User: The target is a lysophospholipase L1-like esterase from Bradyrhizobium: MPDNADALRKYERNVSGLTGDVSTVMLGDSLVEAWPKELSASLGAGPVANLGVGRDRIQNTLWFIEHERERLRKIKPRSVIVLVGTNNIYLDKPCGVMESYQKLFEEIRALWPNGKIYSIQILPRGEQMKGAAENIGSVNSELSRRSRELGIRTIDASNIACGRTTPCANYKSDLLHLTPSGYEALTRIARDGIGSS

The starting design is an 80-residue minibinder: MVEYLREILEATQKIINGMRKAGVDPEKTAELQAELDENEALFAEFAAKAAAGTATDEEFAKLKAIFMKTYEQTQDEFMI

In silico complex, binder last:
């Protein structure tokens, strides 16, 4: 998997600032990277490290944590929040997406064996929320069905999508990225999911 | 060298195929496909030289830059 220089620079930036008191780690693509700091701070009992990098597929996130393993082992997060996979959904068939998730979750568990993994399921996207809807549904169904074997807890955040209609105030005009109200809704759902586990 | 260049081209084709499946910006998709096709021709030349033992590090670096440029353009168009 080729990486570009921009992604490599962001990986270095993200890890260079870590401290040993990080209690929650966030991994994923631009949806994680853009998560407002004041909102994401509420997702953990202590400091929250946002390690999201735009354009990442599941495989890129896996490469990142493998490449930075030595520095990442120095933190002991209690929670690992994962939101990744929307960049895979047009490129890989659902079974291939699930294989990539399995490898990622295995590496997260190896890296942080005492951390609970919370995987936010792939969000609805596109016009009338129908963008790749069948494949998103298949992947999300498999994540839920296999959550125990994968060692994860799933968080279904599809309720941010306005009953799966557009326009939707929680989404920006590209129908992919979230508005401030979208992140408020996502944060509330994620916090509830973490608290109930 | 040859394996790495091939990996870039394969990754690029995969993204272009995804763009085509999604149906967004067909004109840009066709432009990127034509660029990739040209890169494939350059790769075939390099692969032949590599098999003959005559490929150089300078040639590898030049093709890597060209192929990465197309790859990054597909990412800019389709990945978030």
């Amino acid at each position: 998997m080729p990486d570009n220089a921009d992604a490599l620079r962001k990986y270095e930036r993200n890890v260079s600032g870590l401290t040993g008191d990080v209690s929650t780690v966030m991994l994923g693509d631009s949806l994680v990277e853009a998560w407002p700091k004041e909102l994401s701070a509420s997702l953990g009992a202590g400091p929250v490290a946002n390690l999201g990098v735009g354009r990442d597929r599941i495989q890129n996130t896996l490469w990142f944590i493998e490449h930075e393993r030595e520095r990442l082992r120095k933190i002991k997060p209690r929670s690992v929040i994962v939101l990744v996979g929307t960049n895979n959904i047009y490129l890989d068939k659902p079974c291939g997406v699930m294989e990539s998730y399995q490898k990622l979750f295995e590496e997260i568990r190896a890296l942080w064996p005492n951390g609970k993994i919370y995987s936010i399921q792939i969000l609805p996207r596109g016009e009338q929320m129908k963008g790749a809807a069948e494949n998103i549904g298949s992947v999300n169904s498999e994540l839920s069905r296999r959550s125990r074997e994968l060692g994860i807890r799933t968080i279904d955040a599809s309720n941010i999508a306005c009953g799966r209609t557009t326009p939707c105030a929680n989404y920006k005009s590209d129908l992919l990225h979230l508005t401030p109200s979208g992140y408020e809704a996502l944060t509330r759902i994620a916090r509830d999911g973490i608290g109930s586990s | 060298m040859v394996e790495y260049l091939r990996e870039i081209l394969e990754a690029t084709q995969k993204i272009i195929n995804g763009m085509r499946k999604a149906g967004v910006d067909p004109e840009k998709t066709a432009e990127l496909q034509a660029e990739l096709d040209e890169n494939e021709a350059l790769f075939a030349e390099f692969a032949a030289k590599a098999a003959a033992g005559t490929a150089t590090d300078e040639e590898f670096a030049k093709l890597k830059a060209i192929f990465m440029k197309t790859y990054e353009q597909t990412q800019d168009e389709f990945m978030i």

How does it sit?

Reply: The binder's first and third helices meet the target's N-terminus, around Pro2, and its Tyr90–Leu91 patch. The binder's tail places Ile80 among target Leu31, Thr86, Leu176 and His177. All structures and outcomes here are computed rather than measured, with binding predicted from a model's score for the interface.

User: What does Lys14→Arg do in the binder's first helix?

Reply: Lys14 touches target Leu91 and forms a salt bridge with target Asp92, close to the positive target Arg57. The variant is inferior by the score and has no reliable placement. Arginine keeps the charge, but its broader tip may fit poorly beside another arginine.

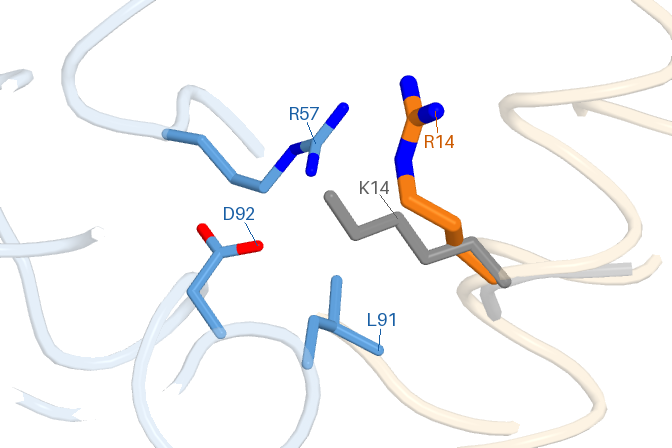
Lys14→Arg near target Arg57, Leu91 and Asp92, with the old side chain gray, the new one orange and target residues blue. In every panel, a dashed line is a polar contact in that particular model; the text follows the consensus of the predictions, so the two can differ.

User: And Lys14→Pro + Tyr71→Leu + Phe78→Gln?

Reply: Besides Lys14, this replaces two third-helix aromatics: Tyr71, against target Pro2, and Phe78, against target Tyr90 and Leu91. The combination is predicted to destabilize the complex, and its pose is uncertain. Proline could disrupt the helix, but no mutation can be singled out.

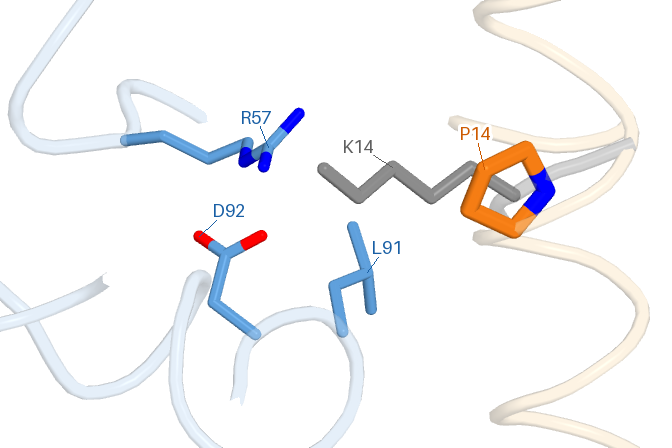
Lys14→Pro, overlaid on the parent pose, near target Arg57, Leu91 and Asp92.

User: What about Lys14→Asn?

Reply: This again replaces the partner of target Asp92. It is inferior by the score, with no dependable pose. Since arginine also falls short, both lysine's charge and its slender reach probably matter.

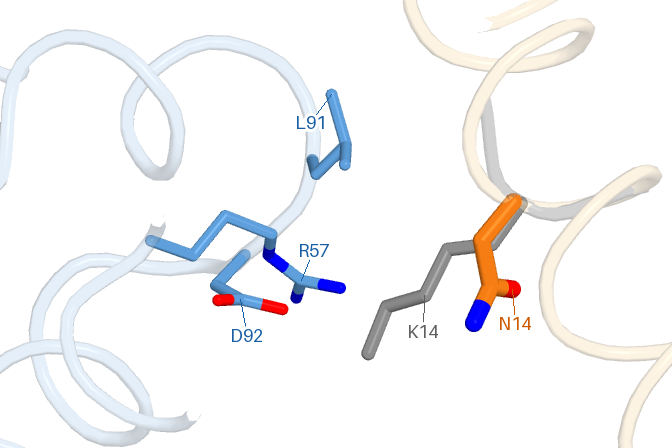
Lys14→Asn, overlaid on the parent pose, near target Arg57, Leu91 and Asp92.

User: How does Ile15→Asp fare?

Reply: Ile15, in the first helix, only grazes target Leu91. Aspartate is predicted to destabilize the complex. No clear pose emerges, though a charge may be unwelcome beside that nonpolar side chain.

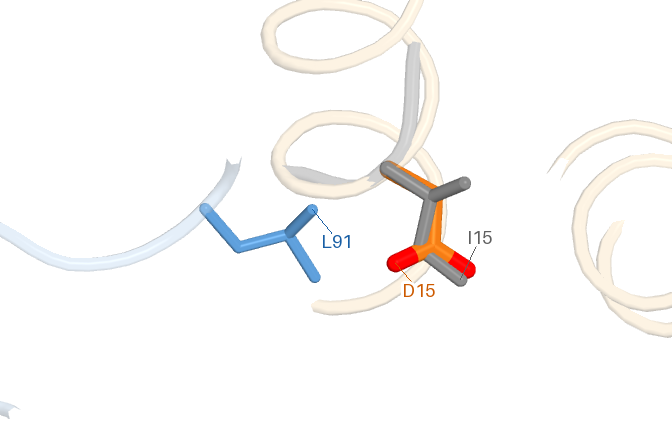
Ile15→Asp, overlaid on the parent pose, beside target Leu91.

User: And Gln75→Glu?

Reply: From the third helix, Gln75 hydrogen-bonds to target Asn4 and rests against target Arg55. The variant is superior by the score and becomes the parent sequence. Glu75 keeps both contacts, while binder Met79 trades target Arg57 for Leu91. A negative charge plausibly suits the nearby arginines, although no new salt bridge appears.

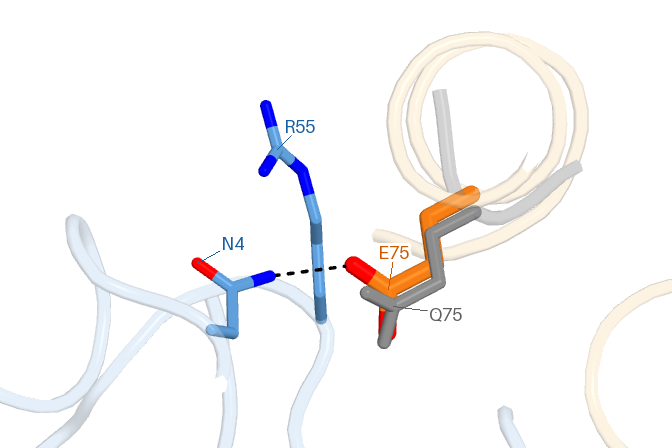
Gln75→Glu beside target Asn4 and Arg55.

User: What happens with Ala22→Ser + Tyr71→Asp + Glu75→Ala?

Reply: Ala22, in the first helix, touches target Tyr90, Tyr71 meets target Pro2, and Glu75 contacts target Asn4 and Arg55. By the score, this variant is far inferior. Its placement is unresolved, and lost packing and hydrogen bonding could both contribute.

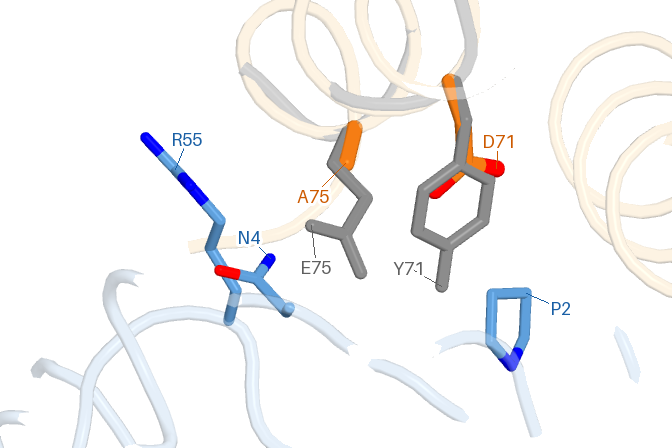
Glu75→Ala and Tyr71→Asp, overlaid on the parent pose, near target Pro2, Asn4 and Arg55.

User: What about Gly18→Ala?

Reply: Gly18, in the first helix, lightly brushes target Tyr90 and Leu91. Alanine is predicted to destabilize the complex greatly, leaving no trustworthy pose. There may be no room for even a methyl group.

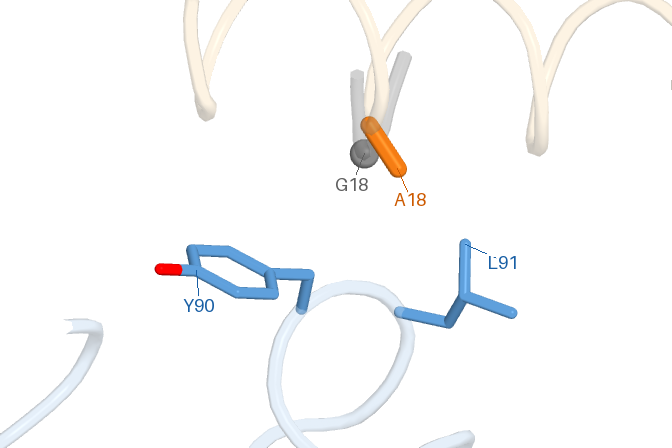
Gly18→Ala beside target Tyr90 and Leu91.

User: And Glu75→Thr?

Reply: Glu75 reaches target Asn4 and Arg55. Threonine is far inferior by the score, with no settled pose. Short and branched, it probably cannot span the distance that glutamine and glutamate cover.

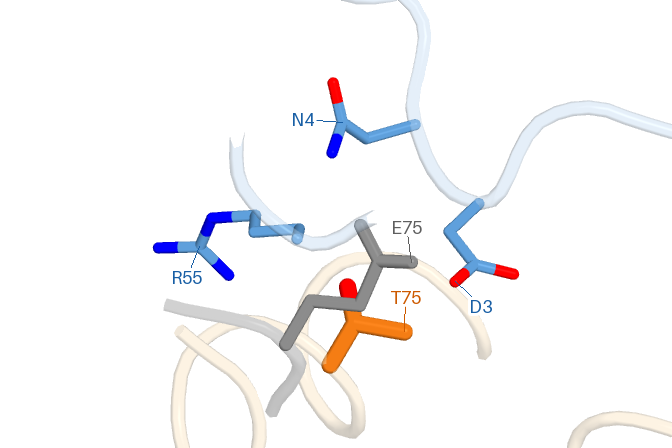
Glu75→Thr near target Asp3, Asn4 and Arg55.

User: How does Met79→Leu fare?

Reply: Met79, in the tail, lies against target Arg55, Asn87 and Leu91. Leucine is predicted to stabilize the complex and joins Glu75 in the parent sequence. It keeps only the first two contacts, so contacts alone do not explain the gain. Its lower flexibility may help.

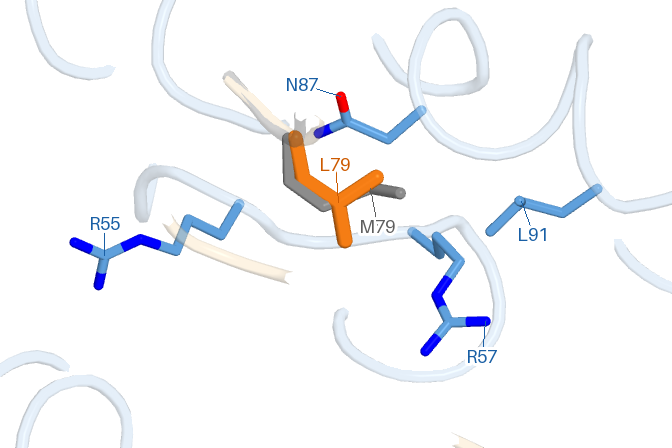
Met79→Leu among target Arg55, Arg57, Asn87 and Leu91.

User: What does Lys21→Trp do?

Reply: Lys21, in the first helix, leans on target Tyr90. The variant is far inferior by the score. Trp21 still meets that ring. Binder Glu75 gains a salt bridge to target Arg55, Ile80 gains a backbone hydrogen bond to target Ser30, and Tyr71 loses a hydrogen bond to target Arg57. These shifts do not explain so large a drop.

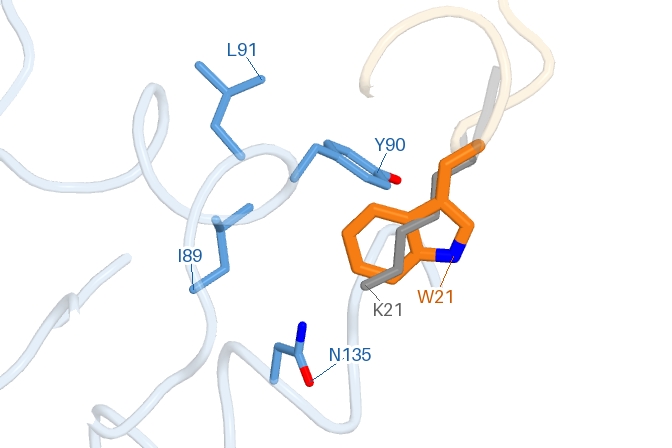
Lys21→Trp near target Ile89, Tyr90, Leu91 and Asn135.

User: And Tyr4→Thr + Tyr71→Val + Leu79→Tyr?

Reply: Binder Tyr4, in the first helix, skims target Asp3. Tyr71 contacts target Pro2 and Arg57, and Leu79 meets target Arg55 and Asn87. Together, the mutations are predicted to destabilize the complex severely, and the pose is uncertain. Tyrosine might crowd the tail, but its effect is not isolated.

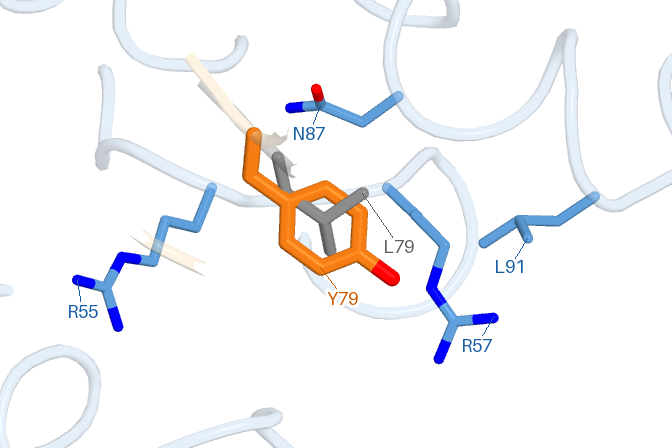
Leu79→Tyr among target Arg55, Arg57, Asn87 and Leu91.

User: What about Gly18→Ile?

Reply: Gly18 sits just within reach of target Tyr90 and Leu91. Isoleucine is far inferior by the score and cannot be placed reliably. As with alanine, lack of space is the likely cause.

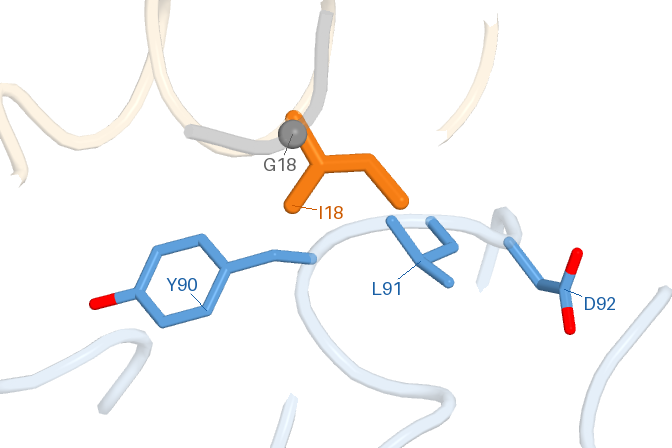
Gly18→Ile, overlaid on the parent pose, near target Tyr90, Leu91 and Asp92.

User: How does Ala11→Asp + Thr29→Ile + Asp76→Asn fare?

Reply: Ala11, in the first helix, touches target Pro2. Thr29, in the second, has no consistent target contact, and Asp76, in the third, forms a salt bridge with target Arg55. The variant is superior by the score, so all three mutations enter the parent sequence.

Asp11 keeps its contact and adds a salt bridge to target Arg57, while Asn76 lies against target Arg55 and hydrogen-bonds to it. Ile29 still has no steady partner. Target Asp3 gains hydrogen bonds from binder Tyr4 and a salt bridge with binder Lys64. The new charge pairs may help, but no mutation earns the credit alone.

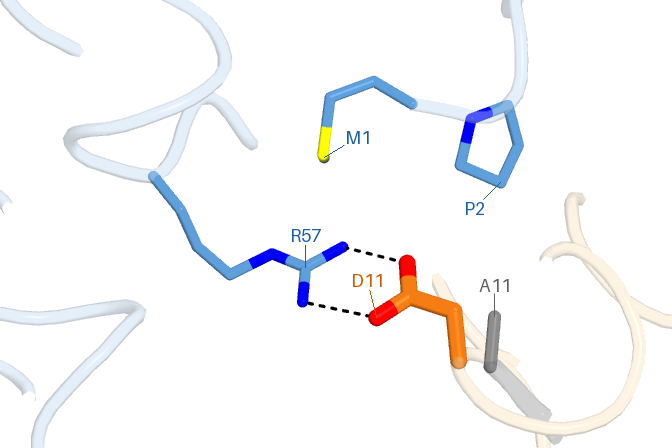
Ala11→Asp near target Met1, Pro2 and Arg57.

User: And Glu72→Asn + Leu79→Ala + Ile80→Glu?

Reply: Glu72, in the third helix, touches target Asn4. Leu79 meets target Arg55 and Asn87, and Ile80 nestles by target Leu31 and Leu176. This set is predicted to destabilize the complex strongly and yields no clear pose. Burying a charge in place of Ile80 could be costly, though the other mutations may contribute.

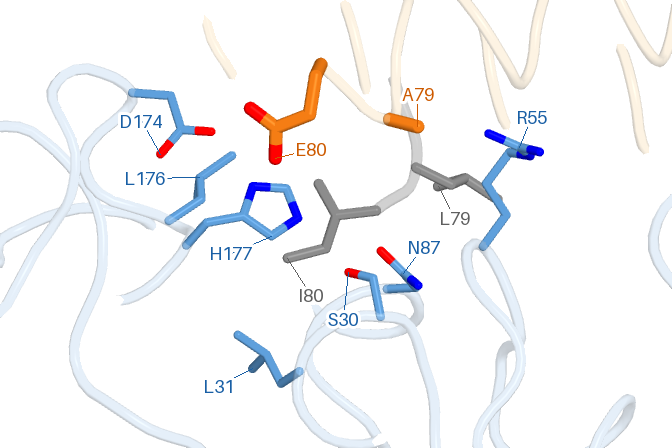
Ile80→Glu and Leu79→Ala, overlaid on the parent pose, near target Leu31, Arg55, Asn87, Leu176 and His177.

User: What does Tyr71→Val do alone?

Reply: Tyr71 touches target Pro2 and hydrogen-bonds to target Arg57. The variant is comparable by the score, so the parent sequence stays. Val71 touches target Met1 instead, and binder Glu75 gains a salt bridge to target Arg57. Binder Ile8 and Met68 lose target Pro2, and Tyr4 loses its bond to the backbone of target Asp3. The gains and losses may cancel.

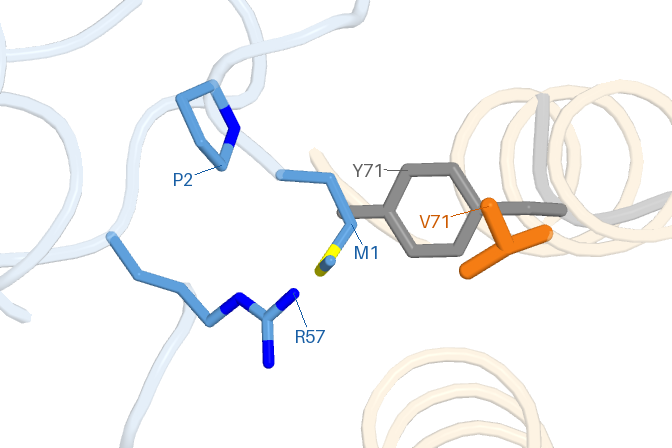
Tyr71→Val near target Met1, Pro2 and Arg57.

User: Which design is best overall?

Reply: The best carries Ala11→Asp + Thr29→Ile + Gln75→Glu + Asp76→Asn + Met79→Leu and is far superior to the start by the score: MVEYLREILEDTQKIINGMRKAGVDPEKIAELQAELDENEALFAEFAAKAAAGTATDEEFAKLKAIFMKTYEQTENEFLI

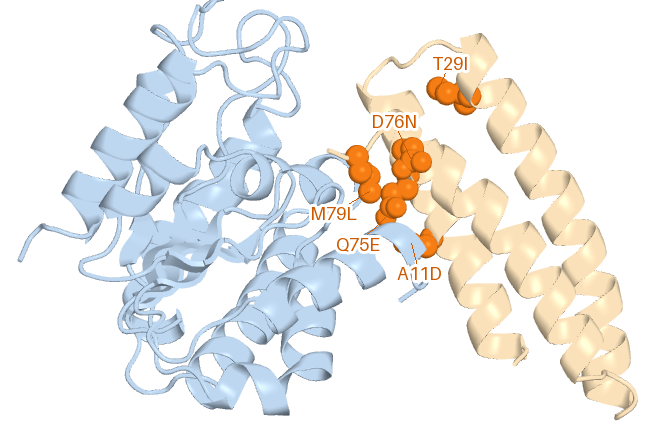
The final complex, with the target pale blue, the binder pale orange and the changed side chains as orange spheres.

User: What does this target want from a binder?

Reply: The predictions favor a nonpolar tail, with leucine at 79 and Ile80 seated by target Leu31 and Leu176, its backbone hydrogen-bonded to target Arg55 and Asn87. Around target Tyr90, Leu91 and Asp92, they favor keeping binder Lys14, Ile15, Gly18 and Lys21, with Ala22 and Phe78 adding nonpolar contact.

Near target Arg55 and Arg57, they favor acidic or polar binder residues: Glu75 on its own evidence, Asp11 and Asn76 only as part of a group. Binder Tyr4, Ile8, Met68 and Tyr71 surround target Pro2, although valine is tolerated at 71.

The predictions argue against added bulk at binder position 18, tryptophan at 21, threonine at 75, aspartate at 15 and replacing Lys14.